N-alpha-acetyltransferase 38, NatC auxiliary subunit, from Saccharomycetaceae, is the target: MDILKLSDFIGNTLIVSLTEDRILVGSLVAVDAQMNLLLDHVEERMGSSSRMMGLVSVPRRSVKTIMIDKPVLQELTANKVELMANIV
The starting binder is an antibody Fv, with VH and VL each numbered sequentially from its first residue: VH: EVQLVESGGGLVQPGGSLRLSCAASGFPSFPYDDHWVRQAPGKGLEWVASIHQSSGITSYADSVKGRFTISADTSKNTAYLQMNSLRAEDTAVYYCARSYVLLDLEGGVVDAIKYWGQGTLVTVSS VL: DIQMTQSPSSLSASVGDRVTITCRASQSIYSSLAWYQQKPGKAPKLLIYSASNLQSGVPSRFSGSRSGTDFTLTISSLQPEDFATYYCQQNGGPYTPYTFGQGTKVEIK

Here is the predicted structure of the unmutated complex.
Amino acid sequence: MDILKLSDFIGNTLIVSLTEDRILVGSLVAVDAQMNLLLDHVEERMGSSSRMMGLVSVPRRSVKTIMIDKPVLQELTANKVELMANIV
Amino acid sequence: EVQLVESGGGLVQPGGSLRLSCAASGFPSFPYDDHWVRQAPGKGLEWVASIHQSSGITSYADSVKGRFTISADTSKNTAYLQMNSLRAEDTAVYYCARSYVLLDLEGGVVDAIKYWGQGTLVTVSS
Amino acid sequence: DIQMTQSPSSLSASVGDRVTITCRASQSIYSSLAWYQQKPGKAPKLLIYSASNLQSGVPSRFSGSRSGTDFTLTISSLQPEDFATYYCQQNGGPYTPYTFGQGTKVEIK
């Protein structure tokens, strides 16, 4: 990610596909140096069923893919470009 | 197996209209964009239109703005391209395509067009 | 719109050769660039995303790189199945439409 890093997504909803076909949808709260994720307001989806899990720590090794909604990416990219122009 | 199948191509006179369909099957239930990309005979690829399925936000190439409309029916897993006021330069193979936005923990953002149909030919001539 | 200037328009090379194809963007697109392979009569196939990341199932002889607004696709040792046309595509930054380069036809001697 050239201008965005994972920490720039803090406060935004991520869709995290885990091993064993579990999907977590939640707001990114924190990322540590090993790329472990802390998600809040988590909904766990397994097939057609779901449950709410609150605050969930996700080890990097459990992460298969991370998906986001495209408008979130577009907004964060535009904000980052504006911030970088103002720093110079 | 994931699959995109275009239909609705054919021969049409200048000024006419045509509606293309793109039926999707086998895809996971994640946020996605659908796209139309065309290729005139012997020419390169040209992006035509995109729709973000969950929000309905659309975008168009300047060459088709005001004449083409992309839409979707999520209950049928189908995207559409309504083409009006067709011109000879619209003659092309039309591909439907699908993209997802993925974050690679190490390598960056994937928002490239990963899935493609086989195309449907639209010919605009008298 | 962002213009993508792709070069060369065509090239001929022998099996085993190193082949380099370039795209230049008319303004910064960061790493928001993809490379596609298209064989005659077939749909395009994604090779590289985010300028340098290899798509799953693509042979490791393909690689991508970026220097500013200049992007490069490299085939380290050309194989007979690499006969195709290659396209770059900027993936749209915020509020911008997608743009393809004009393509590079690679012919095997």
Every structure described here, and every verdict on which design binds better, was computed by a model and not measured in a laboratory.

The first step made two substitutions in VL, S31L in CDR-L1 and P94L in CDR-L3. S31 had touched the target's D2, while P94 had rested against the target's Q74, T77 and A78. The pair came out behind the starting design in the prediction, and neither change was kept. L31 still met D2, but L94 held no lasting contact with the target. The lost contacts at position 94 may account for the drop.

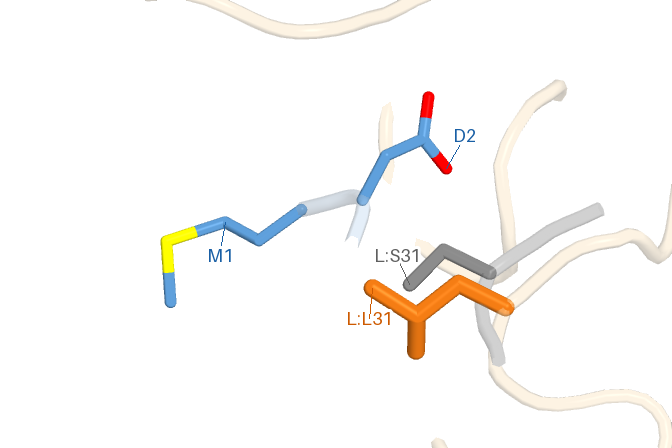
VL S31L beside target residues M1 and D2, with the old side chain in gray, the new one in orange and the target in blue. Here and below, any dashes link polar atoms that lie close in one sampled model; some don't hold up in repeat predictions, and the text doesn't count them.

The second step changed two CDR-H3 residues, Y100F and L105F in VH. Y100 had lain against the target's M67, and L105 had filled a patch formed by M35, R60, V63 and I66. This version was predicted to bind worse than the best design so far, still the starting one. F100 kept M67, and F105 kept its whole patch and added L6. Nearby, VH F30 lost I23 and VH P31 lost D69, which may have offset the larger aromatic surface at 105.

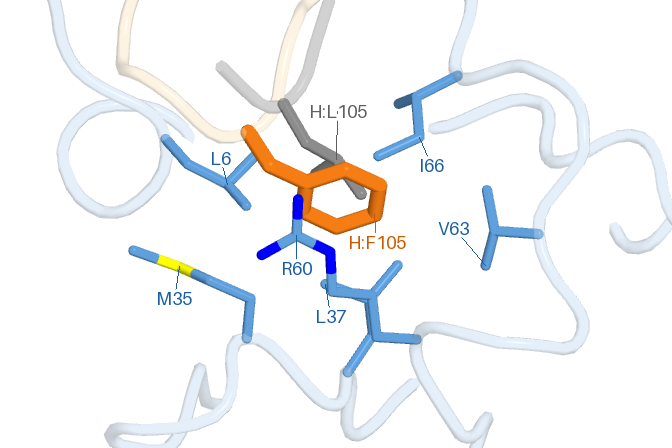
VH L105F with target residues L6, M35, L37, R60, V63 and I66.

Step three combined VH V109L, in CDR-H3, with VL S31T, in CDR-L1. V109 had sat against the target's L73, and S31 against D2. The model judged the pair much less likely to bind, so the starting design remained the reference. Yet L109 kept L73 and gained M1, and T31 still touched D2. The contacts do not explain so large a fall; one possibility is that leucine's extra bulk fitted poorly at 109.

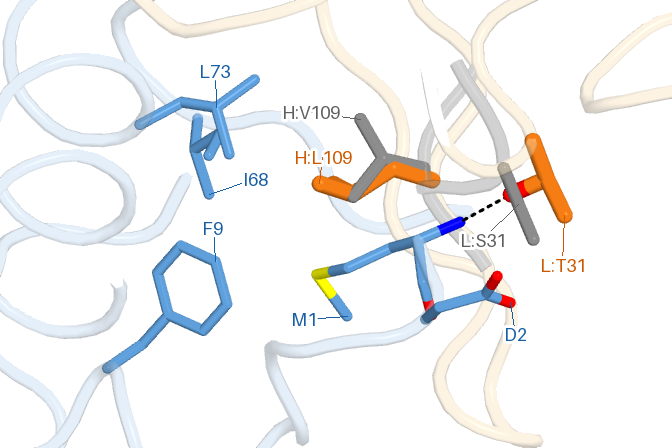
VH V109L and VL S31T with target residues M1, D2, F9, I68 and L73.

In step four, VH received P31L in CDR-H1 and L102Q in CDR-H3. P31 had contacted the target's I15 and D69, and L102 had contacted M67. The prediction was essentially unchanged, and the substitutions were not carried forward. L31 kept both neighbors and added I68, while Q102 turned to T65. VH D33 lost its salt bridge with the target's K70, though VH D111 now lay against that lysine. These gains and losses may roughly have cancelled.

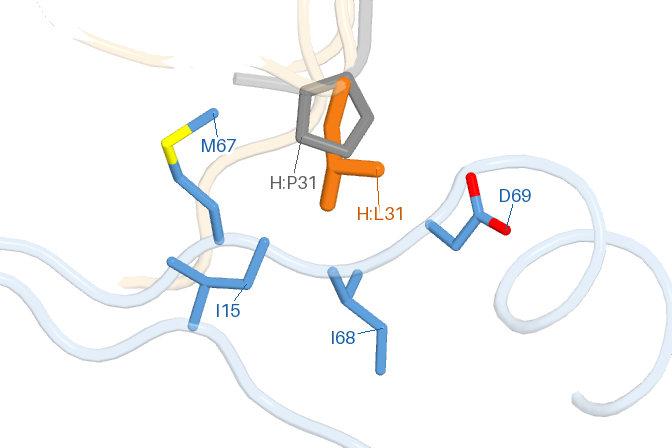
VH P31L with target residues I15, M67, I68 and D69.

Step five tried VH P31L again, this time with Y98K in CDR-L3 of VL. P31 again started from its contacts with I15 and D69, and Y98 had hydrogen-bonded to the target's K70. The double change was expected to hurt binding badly, and it was dropped. The model could not place either new residue reliably, so their contacts cannot be read. A likely problem is charge, since K98 would bring a second positive group towards K70.

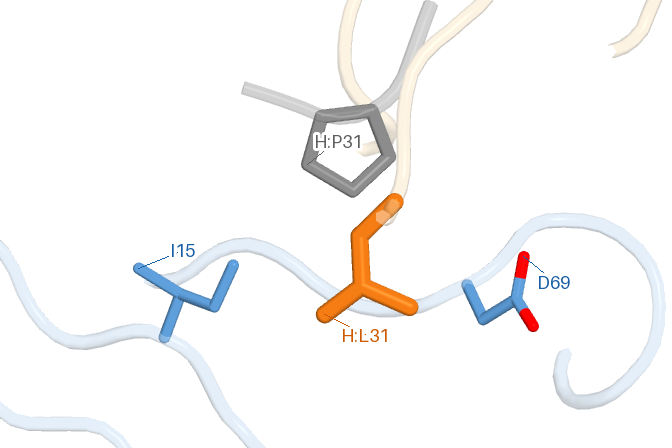
VH P31L with target residues I15 and D69.

Step six placed two polar residues side by side in CDR-H3 of VH, G108D and V109N. G108 had only grazed the target's M1, and V109 had rested on L73. The substitutions were predicted to destabilize the complex, leaving the starting design in place. N109 still reached L73, but D108 settled against the target's D2, and two negative charges so close should repel. VH E106 also lost its salt bridge with the target's R60.

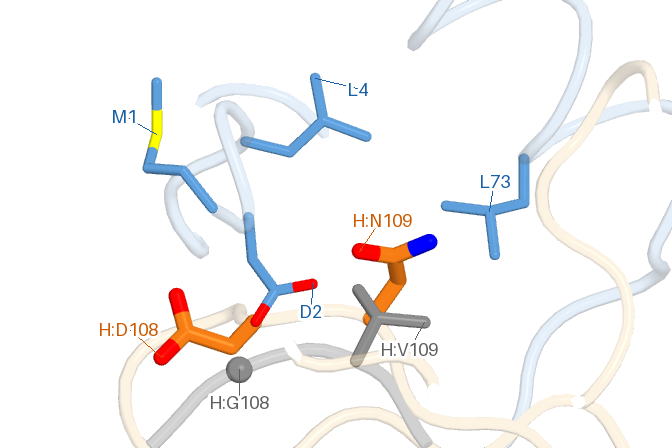
VH V109N and G108D with target residues M1, D2, L4 and L73.

The seventh step paired F30V in CDR-H1 with L103I in CDR-H3, both in VH. F30 had covered the target's I15, I23 and M67. L103 had lain against F9, I66 and I68, with a backbone-to-backbone hydrogen bond to I66. This design came out ahead in the prediction and became the best design so far, carrying both changes. I103 reproduced every contact of L103, whereas V30 made only a marginal one with I15. The gain is not obvious from these contacts, though a new hydrogen bond from the backbone of VH S29 to the target's R45 may have helped.

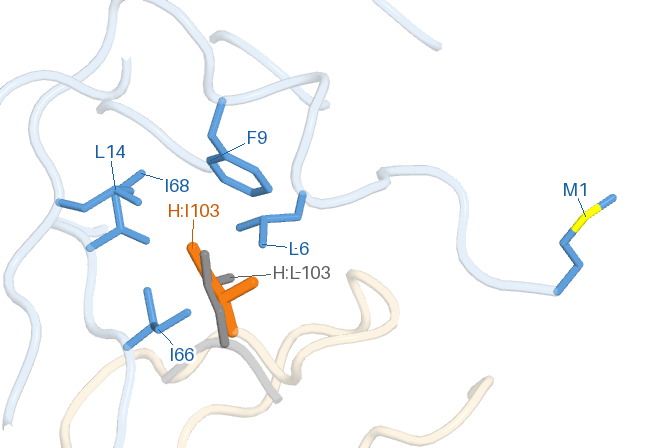
VH L103I with target residues M1, L6, F9, L14, I66 and I68.

Step eight, built on that design, introduced P31Q in CDR-H1 of VH and Y95V in CDR-L3 of VL. P31 had touched the target's I15 and D69; Y95 had no lasting contact. By the model, the result was far less likely to bind, and both residues reverted. Neither Q31 nor V95 held on to the target. Polar glutamine is a poor match for I15, which may explain the contacts lost at 31, but the pair leaves the share of each change open.

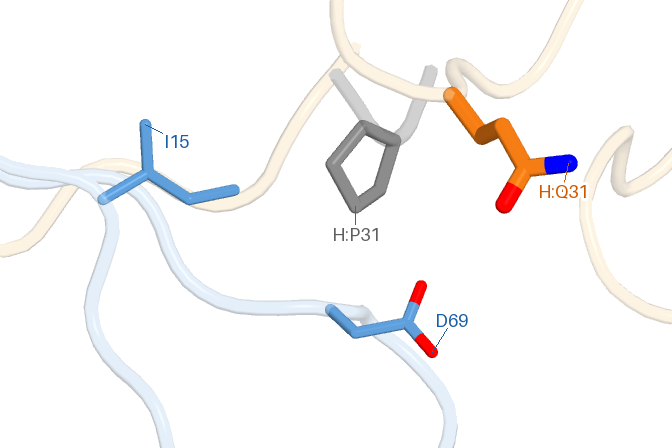
VH P31Q with target residues I15 and D69.

Step nine put arginine at two VL positions, Y30R in CDR-L1 and Y95R in CDR-L3. Y30 had rested against the target's M1 and D2, and Y95 still had no lasting contact. The model saw practically no difference, and the best design so far stood. R30 kept D2 but gave up M1, and R95 found no partner. Positive charge beside acidic D2 may have made up for the lost aromatic surface.

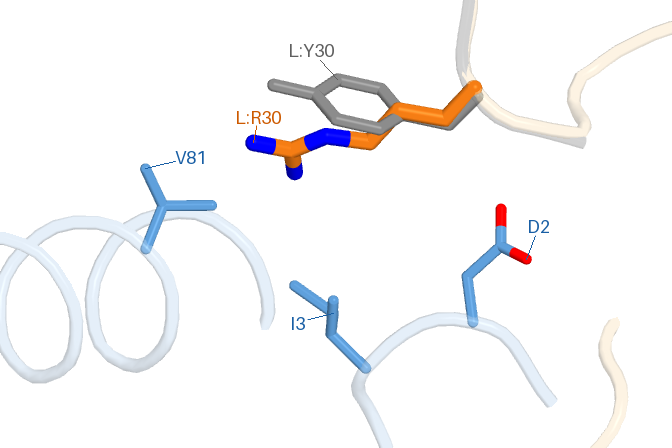
VL Y30R with target residues D2, I3 and V81, the old binder laid onto the new pose.

Step ten changed VH at S29F, in CDR-H1, and S54E, in CDR-H2. The backbone of S29 had hydrogen-bonded to the target's R45, and S54 had come just within reach of D69. Together the substitutions were predicted to weaken binding, and they were set aside. F29 kept the hydrogen bond, as a backbone contact can survive a change of side chain. E54, however, sat close to D69, where like charges probably worked against the complex.

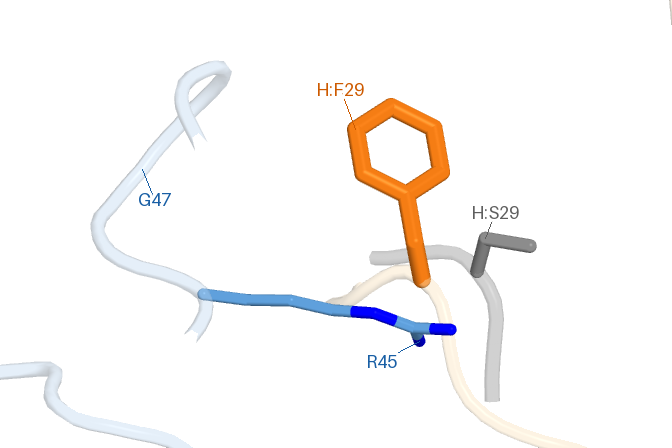
VH S29F with target residues R45 and G47.

The eleventh step altered VL at S31R, in CDR-L1, and Y98F, in CDR-L3. The backbone of S31 had hydrogen-bonded to the target's D2, while Y98 no longer had a lasting contact. The pair was predicted to stabilize the complex, and both substitutions joined the best design so far. R31 formed a salt bridge with D2, a natural match of opposite charges and the likeliest source of the gain. F98 remained without a lasting contact.

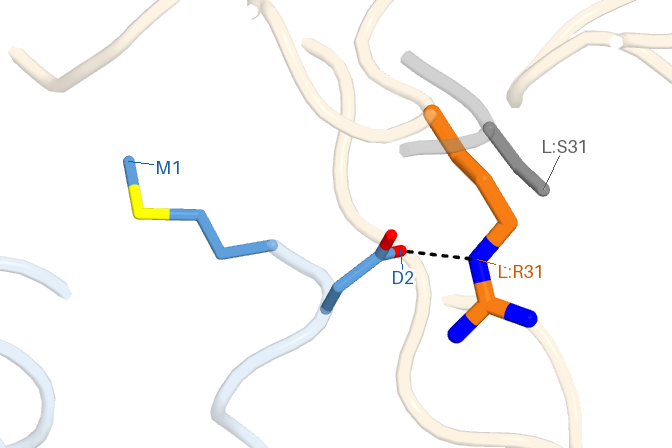
VL S31R with target residues M1 and D2.

Step twelve returned to L105F in VH, now joined by D111E, also in CDR-H3. In the current design L105 touched the target's M35 and R60, and D111 both lay against K70 and formed a salt bridge with it. This combination was predicted to bind better, and both changes were carried forward. F105 spread over L6, M35, R60, V63 and I66, and E111 kept the salt bridge. The broader aromatic surface may have helped, although step two had shown similar contacts in a design that fell behind.

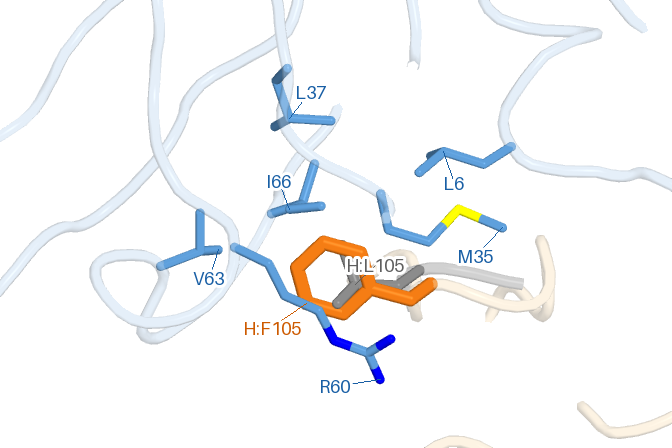
VH L105F with target residues L6, M35, L37, R60, V63 and I66.

Step thirteen combined S29Q in CDR-H1 with G107V in CDR-H3, both in VH. S29 had its backbone hydrogen bond to R45, and G107 lightly brushed the target's L4, K5, L6 and F9. The model expected serious harm to binding, and the substitutions were discarded. Q29 kept its hydrogen bond, but V107 had no lasting contact. A side chain where glycine has none may have disturbed the loop, and VL R66 also lost its salt bridge with D2.

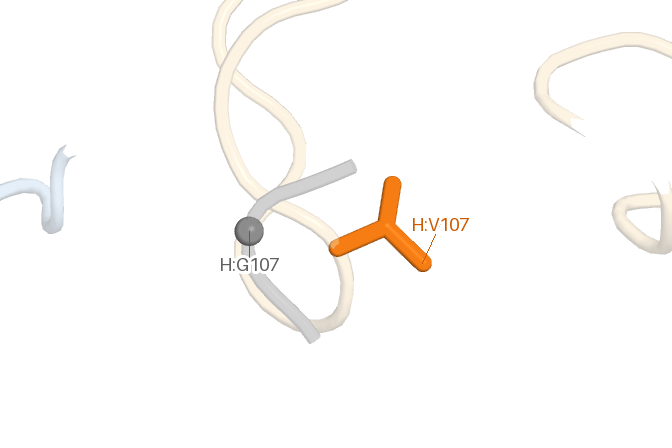
VH G107V, the old binder laid onto the new pose, with no target residue close enough to be drawn.

Step fourteen tested V101W in CDR-H3 of VH and P94N in CDR-L3 of VL. V101 had paired backbone to backbone with the target's I68 and rested against I68 and K70; P94 had also lain against K70. The design came out behind in the prediction, so neither change stayed. W101 kept its contacts and added L73, but N94 lost its own. VH E111 no longer bridged to K70, so tryptophan's bulk may have disturbed the surroundings of that lysine.

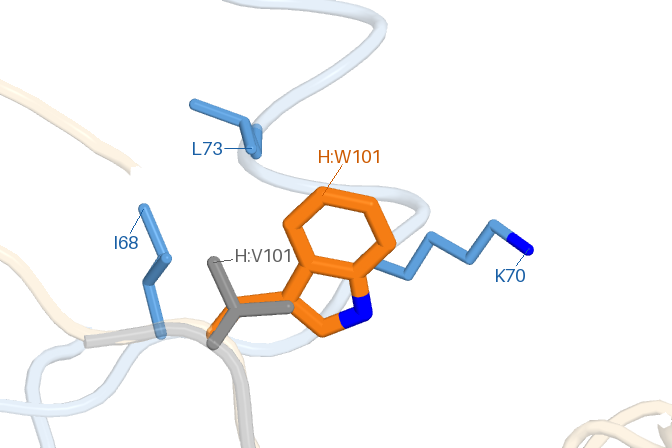
VH V101W with target residues I68, K70 and L73.

Step fifteen introduced D33E in CDR-H1 of VH and Y95F in CDR-L3 of VL. D33 had contacted K70 and formed a salt bridge with it, and Y95 now rested against K70 and Q74. The prediction barely moved, and the best design so far was left unchanged. E33 preserved both interactions with K70, as expected from its equal charge. F95 kept Q74 but not K70.

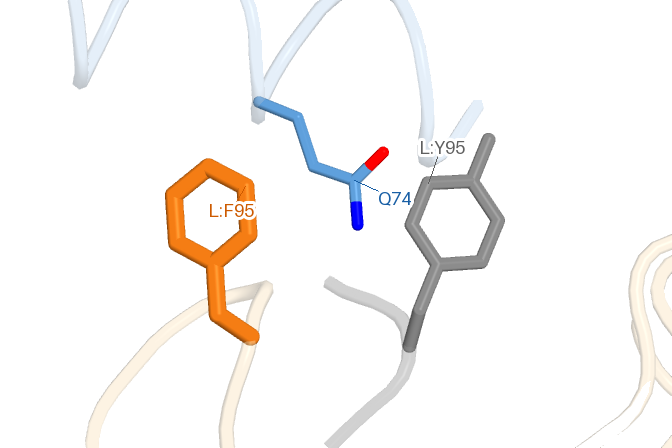
VL Y95F with target residue Q74, the old binder laid onto the new pose.

The overall best was therefore the design from step twelve, predicted to bind far better than the start and carrying VH F30V, L103I, L105F and D111E with VL S31R and Y98F: VH: EVQLVESGGGLVQPGGSLRLSCAASGFPSVPYDDHWVRQAPGKGLEWVASIHQSSGITSYADSVKGRFTISADTSKNTAYLQMNSLRAEDTAVYYCARSYVLIDFEGGVVEAIKYWGQGTLVTVSS VL: DIQMTQSPSSLSASVGDRVTITCRASQSIYRSLAWYQQKPGKAPKLLIYSASNLQSGVPSRFSGSRSGTDFTLTISSLQPEDFATYYCQQNGGPYTPFTFGQGTKVEIK

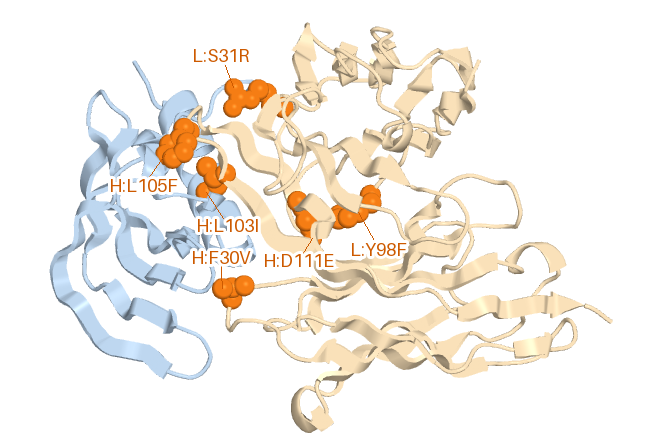
The whole final complex, with the target in pale blue, the binder in pale orange and the side chains that differ from the start as orange spheres.

For this target, the predictions favor a CDR-H3 that runs along the hydrophobic strand residues I66 and I68. VH 101 and 103 carry that contact and suit modest aliphatic side chains, valine and isoleucine; tryptophan at 101 fell behind, though alongside another change. Phenylalanine at VH 105 covers a broad patch around M35 and R60, but its success was seen only in the later design. Valine at VH 109 is best left alone, since leucine and asparagine both accompanied losses.

Charge matters around this core. K70 favors acidic partners at VH 33 and 111, with aspartate and glutamate about equally acceptable at 33, while lysine at VL 98 is a likely hazard. D2 favors arginine at VL 31, and acidic residues are best kept away from both D2 and D69. At the edges, proline is the safer choice at VH 31 and VL 94: leucine was tolerated at VH 31 in one pairing, but both replacements at VL 94 lost their contacts. Glycine looks preferable at VH 107 and 108. Most of these changes were tested in pairs, so the individual lessons remain tentative.